# Side-chain swaps in a nanobody designed against YoeB

YoeB is a bacterial toxin that cleaves messenger RNA on the ribosome. The site addressed here combined a largely hydrophobic strand surface with loops bearing aromatic and charged residues.

Target sequence: MISFRERAWDDYLFWQQTNKAIHKRINLLIKDIQRNPFEGIGKPEPLKYEFSGFWSRRIDDEHRLVYTFIDDNLIIVQCRYHY

Starting nanobody: EVQLLESGGGEVQPGGSLRLSCAASGFTVSSRPMSWYRQAPGKQREWVSTIYQGGFTDYAESVKGRFTISRDNAKNTLYLQMSSLRAEDTAVYYCATISPEDSGRYLGFATYWGQGTLVTVKP

Folding the sequences together gives this model.
Amino acid sequence: MISFRERAWDDYLFWQQTNKAIHKRINLLIKDIQRNPFEGIGKPEPLKYEFSGFWSRRIDDEHRLVYTFIDDNLIIVQCRYHY
Amino acid sequence: EVQLLESGGGEVQPGGSLRLSCAASGFTVSSRPMSWYRQAPGKQREWVSTIYQGGFTDYAESVKGRFTISRDNAKNTLYLQMSSLRAEDTAVYYCATISPEDSGRYLGFATYWGQGTLVTVKP
């Protein structure tokens, strides 16, 4: 199952409306995360300190896809800007 | 309901070793990120280590090479093996995890904490 936090859904809709290339990149990253949660495209990195428990993948230089897994649920936390 | 119970704290000499345990209930420790934090008197709570699904581990720089996070899925228990202990490691150590929280219309998170276990490294 894939769940979006409110911010992540707002980010996703923003890209769908404003930048098809970024929107497609995010879809590719999500698909890769489902196959390979902690390895793969976008330089997967665990977040540290107050963000420990979450991972990131690079959308581009400015934007990150932040996610975690809880009880077999892939949760997308944000997909615009840096964390 | 998510519950976390730390144990194994105590007094040790500098350079000594100690293993902390965190018994979990209400979820499976292998299905979520599991973390250790610590708080020394008068200081902010500090991240120590996290173990993820699949066994990936990460550590704060101050403990890397000295502490090892692990878990026993059969006992639903998280561990922190501490070695080469220093006075600066004196703190209350907390087990923690993220839990989903249904608050209204959107998915949220809460961090759940245990009550803590005190580790004292003697001078």

All structures and binding effects below were computed and would need confirming by experiment. Each variant was built on the working design, the best sequence up to that point, and compared with it. Target residues are introduced with "YoeB"; all others belong to the nanobody.

## F109I

In CDR3, F109 lay against YoeB R5, F54, T68, I70, I75 and V77. The predicted affinity of the F109I variant came out ahead, and it became the working design. Isoleucine retained the contacts with YoeB F54, I70, I75 and V77, suggesting that a smaller, branched side chain fitted this hydrophobic patch more comfortably.

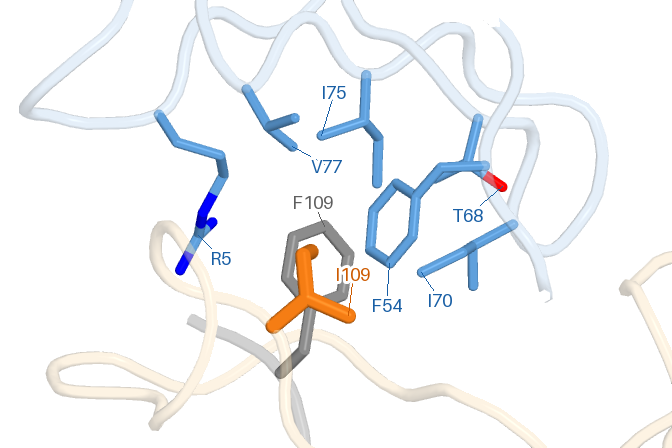
F109I beside YoeB R5, F54, I70, I75 and V77, with the old side chain gray, the new one orange and target residues blue. Throughout, dashed lines are the polar contacts of just the one model drawn; the text goes by what most predictions agree on, which may be fewer bonds.

## E101D

E101 in CDR3 formed a backbone hydrogen bond with YoeB R5. Introduced into the working design, E101D produced a large predicted loss in binding. The complex could not be modelled reliably, so the cost of the shorter acid remained unexplained.

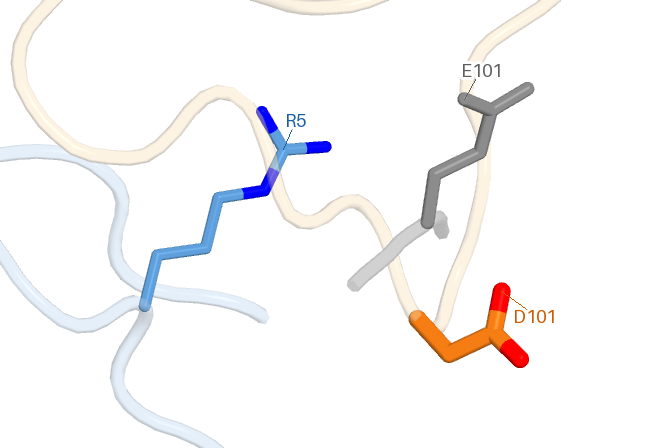
E101D beside YoeB R5.

## R32K

R32 in CDR1 rested on YoeB I70 and formed a salt bridge with YoeB D71. Computational scoring placed R32K far below the working design. Lysine kept both interactions, but backbone hydrogen bonds from S31 to YoeB D71 and from G108 to YoeB R5 disappeared. Arginine's broad guanidinium group may therefore have supported a geometry that charge alone could not.

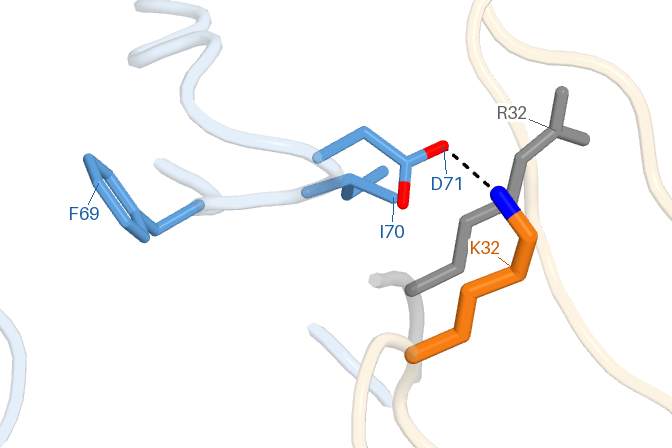
R32K beside YoeB F69, I70 and D71.

## Y52L, Q53L and D102E

In CDR2, Y52 contacted YoeB P46, G53 and W55 and hydrogen-bonded to that glycine's backbone, while Q53 bonded to YoeB D72. D102 in CDR3 grazed YoeB R5. In our screen, Y52L, Q53L and D102E together were predicted to weaken binding greatly. L53 reached YoeB F38 and F69, and E102 made no lasting contact. Neither leucine preserved its predecessor's hydrogen bond, a plausible source of the loss.

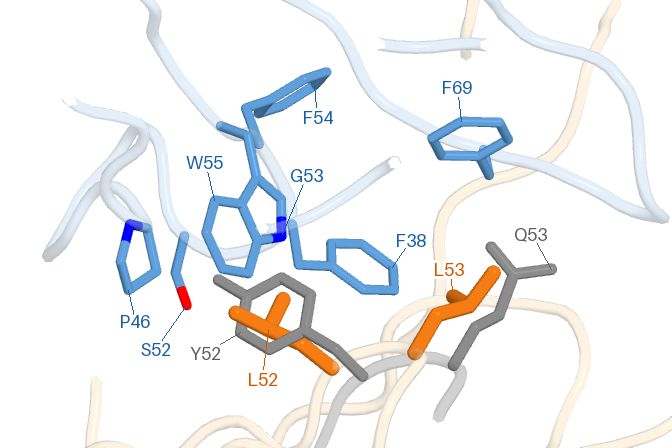
Y52L and Q53L beside YoeB F38, P46, G53, W55 and F69.

## P33Y and D102V

P33 in CDR1 sat against YoeB G53, and D102 lay at the interface margin. With P33Y and D102V, computed affinity fell far behind. Tyrosine found no additional partner, valine had no stable contact, and framework Y37 lost its hydrogen bond to the YoeB Y49 backbone. The bulky ring may have displaced the neighboring framework.

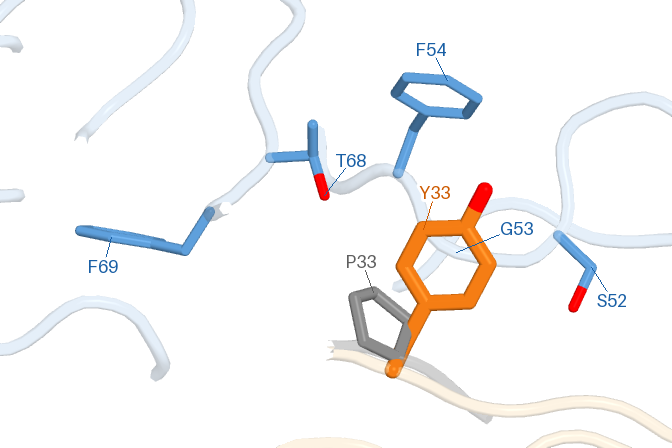
P33Y beside YoeB S52, G53 and F54.

## Q53N and F56D

Q53 bonded to YoeB D72, whereas F56, also in CDR2, then had no consistent partner. Introducing Q53N and F56D produced a large loss in modelled binding. N53 met YoeB F38 and the YoeB F69 backbone, while D56 only brushed YoeB W55. A carboxylate beside this aromatic surface may have been unfavorable.

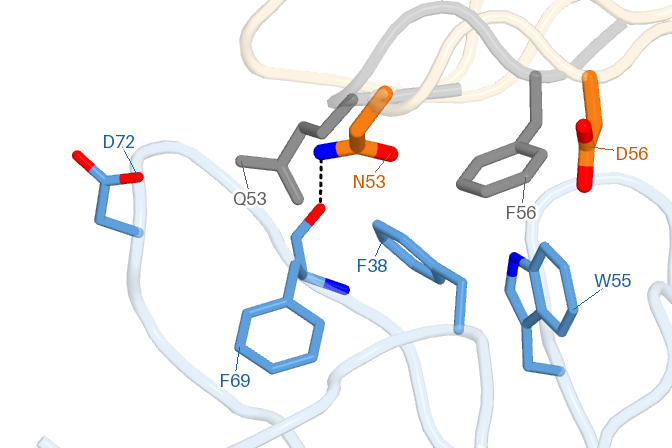
Q53N and F56D beside YoeB F38, W55, F69 and D72.

## P33S, Q53M and I98V

P33 touched YoeB G53, Q53 bonded to YoeB D72, and I98 in CDR3 covered YoeB T68 and I70. Predictions placed the P33S, Q53M and I98V variant far below the working design. Serine added a hydrogen bond to the YoeB G53 backbone and methionine met YoeB F38 and F69, but valine no longer reached YoeB T68. Reduced packing there, or a more flexible CDR1, may have outweighed the additions.

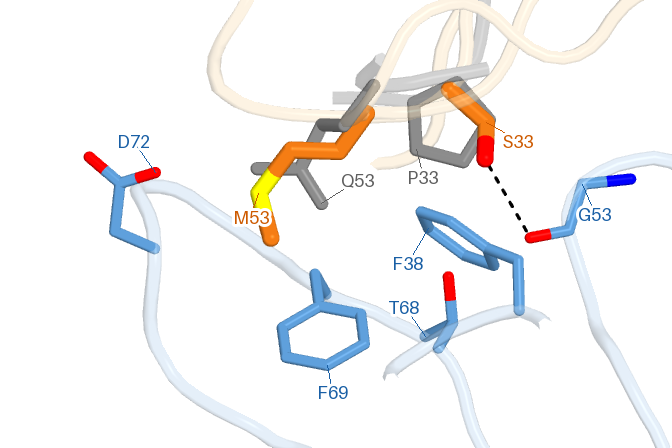
Q53M and P33S beside YoeB F38, G53, F69 and D72.

## R32F, I98L and P100L

R32, I98 and the CDR3 residue P100 converged on YoeB I70. The swaps R32F, I98L and P100L were predicted to weaken binding. All three replacements still touched that isoleucine, and L100 extended to YoeB N73 and I75. However, YoeB D71 lost its salt bridge and a hydrogen bond from S31, which hydrophobic contact apparently did not offset.

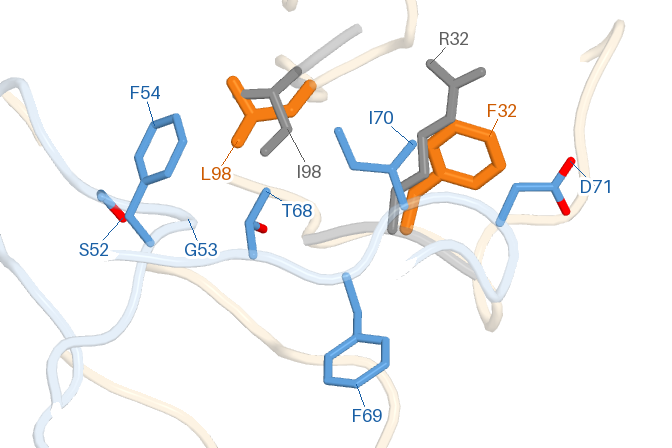
I98L and R32F beside YoeB G53, F54, T68, I70 and D71.

## S31T and R32W

S31 and R32 held YoeB D71 through hydrogen bonds and a salt bridge. The predicted affinity of the S31T and R32W variant came out far behind. No dependable binding geometry emerged, so disruption around this aspartate remained a conjecture.

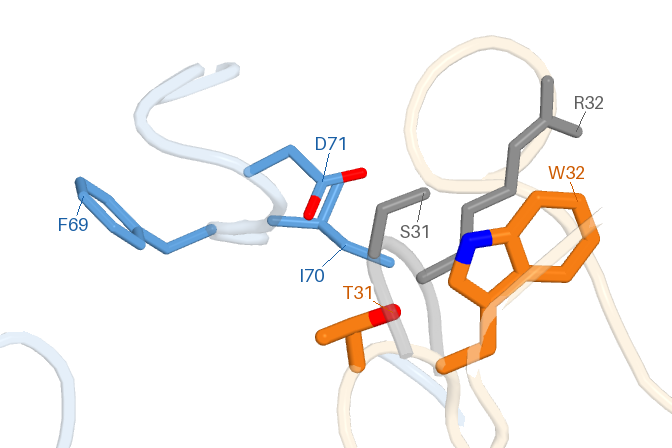
S31T and R32W beside YoeB F69, I70 and D71.

## G54F and G55D

Neither G54 nor G55 in CDR2 engaged the target consistently. Together, G54F and G55D produced a predicted gain in binding and were carried forward. The new phenylalanine settled against YoeB F38, as did Y52, while D55 found no regular partner. An enlarged aromatic cluster was the likelier explanation, although neither swap was tested alone.

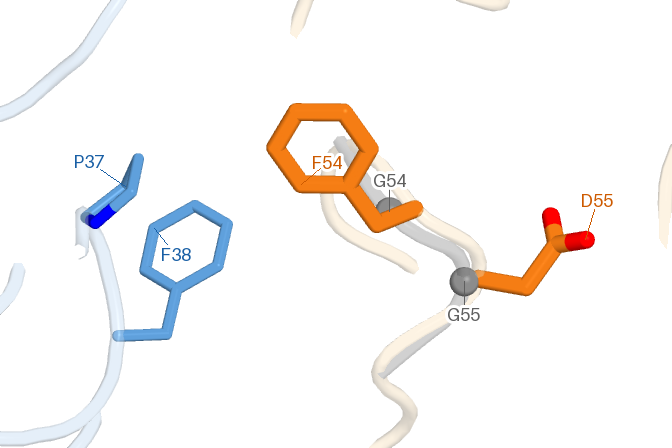
G54F and G55D beside YoeB P37 and F38.

## Y59F

Y59 in CDR2 made only glancing contact with YoeB K48. Computational scoring placed Y59F about level with the working design, and it was not adopted. Phenylalanine was equally peripheral, suggesting that the hydroxyl contributed little.

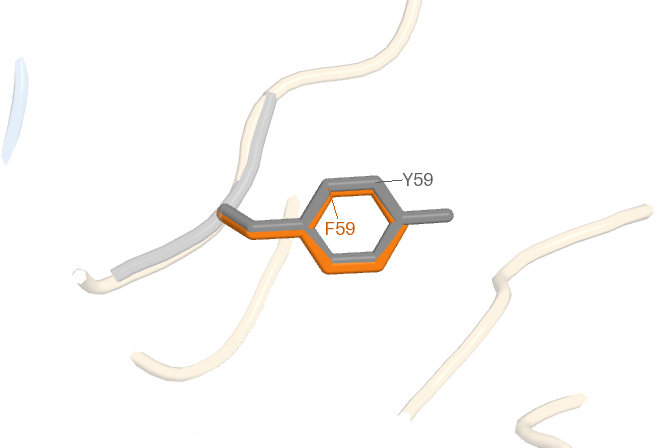
Y59F, with no target residue near enough to be drawn.

## Y52L, Q53Y and F54I

Y52, Q53 and F54 all touched YoeB F38, and the first two hydrogen-bonded to the target backbone. Y52L, Q53Y and F54I were predicted to weaken binding sharply. Y53 and I54 stayed on YoeB F38, but L52 lost YoeB F38 and P46, and both hydrogen bonds vanished. As with the earlier Y52L variant, the missing polar anchors probably mattered.

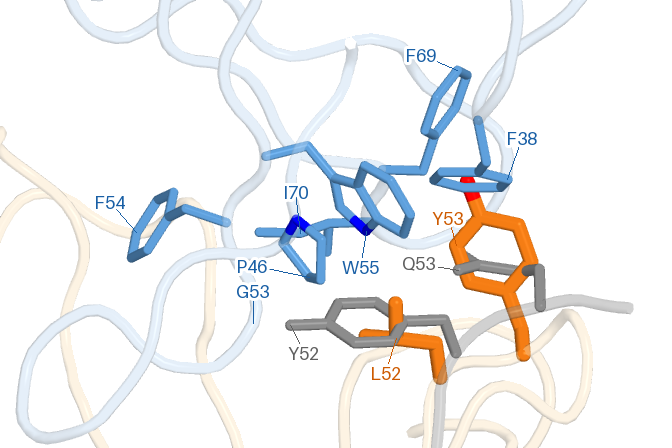
Y52L and Q53Y beside YoeB F38, P46, G53, W55 and F69.

## L107A

L107 in CDR3 leaned on YoeB I75. The computed affinity of the L107A variant came out roughly even, and leucine was kept. Alanine touched YoeB V77 and made a backbone hydrogen bond with YoeB R5, while Y106 gained YoeB F51, F54 and V66. The loop seemingly rearranged to compensate.

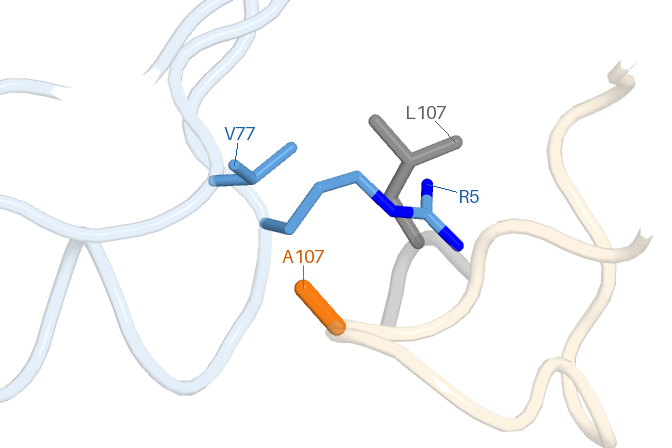
L107A beside YoeB R5 and V77, with the old binder laid onto the new pose.

## S31K, R105P and L107F

S31 hydrogen-bonded to YoeB D71, R105 in CDR3 had no stable partner, and L107 touched YoeB I75. Introducing S31K, R105P and L107F produced a gain in predicted binding, giving a new working design. K31 kept the backbone bond and added a salt bridge with YoeB D72. F107 nestled among YoeB L47, F51, F54, V66, V77 and Y83, while P105 remained unengaged. Charge pairing, aromatic burial or loop stiffening could each have contributed.

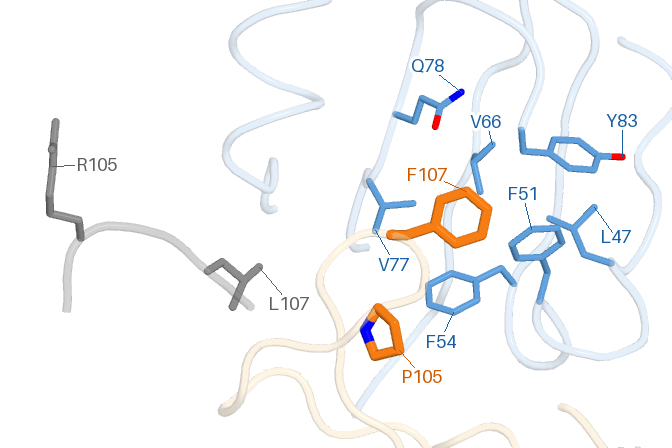
L107F and R105P near YoeB L47, F51, F54, V66, V77 and Y83, with the old binder laid onto the new pose.

## R32K, Y52I and I109F

R32 paired with YoeB D71, Y52 bonded to the YoeB G53 backbone, and I109 touched YoeB R5 and F54. Predictions placed R32K, Y52I and I109F far below the working design. F109 regained its broad contacts, but the salt bridge and hydrogen bond were lost. The result agreed with the single swaps favoring arginine at 32 and isoleucine at 109.

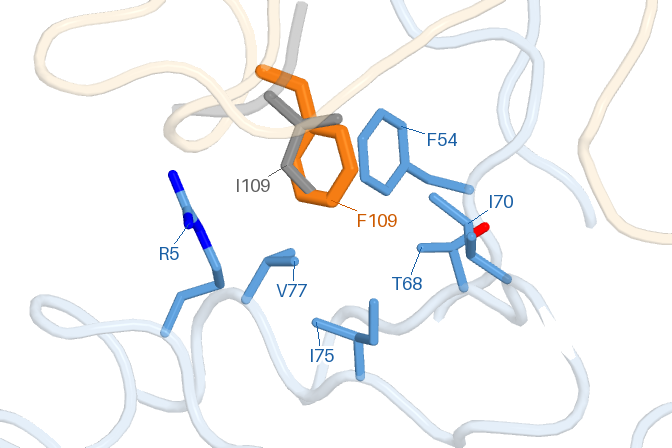
I109F beside YoeB R5, F54, T68, I70, I75 and V77.

## F56V, P105R and F107L

F56 now rested on YoeB P46 and W55, P105 had no partner, and F107 occupied its hydrophobic pocket. F56V, P105R and F107L were predicted to leave binding essentially unchanged and were not retained. V56 contacted YoeB F38 and W55, R105 stayed free, and L107 met YoeB R7 and V77. Unless valine compensated, the extensive contacts of F107 mattered less than they appeared to.

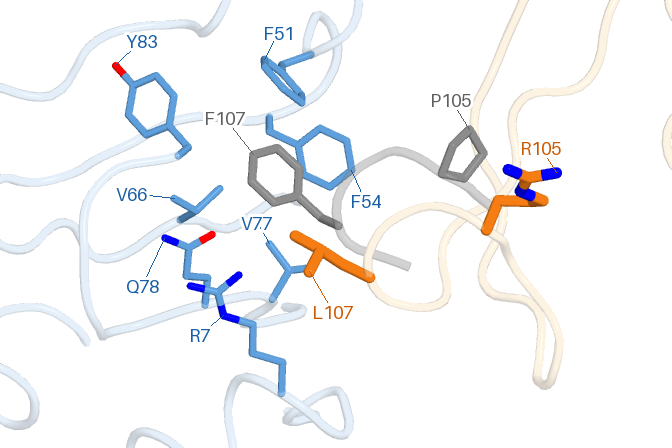
F107L and P105R near YoeB R7, F51, F54, V66 and V77.

## K31S, F54G and Y106D

K31 paired with YoeB D72, F54 covered YoeB P37 and F38, and Y106 touched YoeB E50 and F51. With K31S, F54G and Y106D, predicted affinity came out behind. Serine bonded only to YoeB D71, glycine lost the packing, and aspartate kept only YoeB F51. Any of these losses could have been responsible.

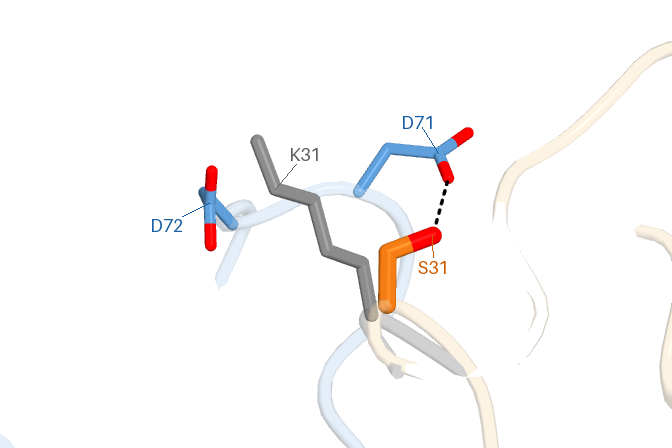
K31S beside YoeB D71 and D72.

## The design carrying S31K, G54F, G55D, R105P, L107F and F109I

The best design overall combined these six swaps. Its interface was modelled with confidence, and it was predicted to bind far better than the start.

Final nanobody: EVQLLESGGGEVQPGGSLRLSCAASGFTVSKRPMSWYRQAPGKQREWVSTIYQFDFTDYAESVKGRFTISRDNAKNTLYLQMSSLRAEDTAVYYCATISPEDSGPYFGIATYWGQGTLVTVKP

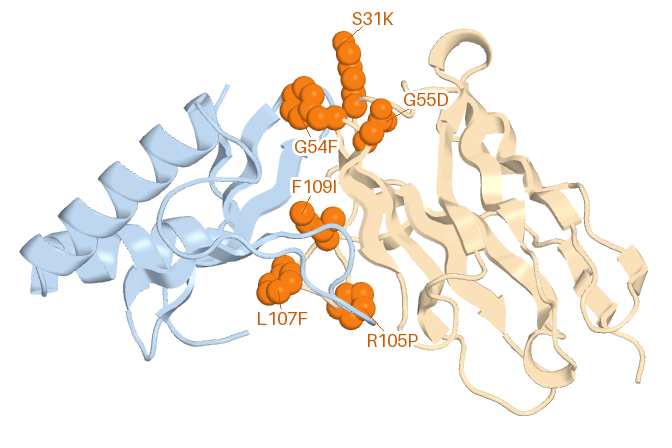
The final complex, with YoeB pale blue, the nanobody pale orange and side chains that differ from the start as orange spheres.

## What the predictions favored

At the acidic loop of YoeB D71 and D72, the predictions favored arginine specifically at nanobody position 32, and probably lysine at 31. Around YoeB F38, P46 and W55, they favored aromatic residues at 52 and 54 and a hydrophobic one at 56, with Y52 and Q53 hydrogen-bonding to the target backbone. W47, T50 and D58 engaged the YoeB loop from K48 to S52 but were never varied.

In CDR3, isoleucine was preferred to phenylalanine at 109, I98 and P100 covered YoeB I70, and position 107 tolerated nonpolar side chains of several sizes. The clearest swaps to avoid were R32K and E101D. Replacing P33, Y52, Q53 or I98, or placing an acid at 56, also accompanied weaker predicted binding, although these were tested only in combinations. Added hydrophobic contact generally did not rescue a variant that gave up the polar interactions of R32 or Y52.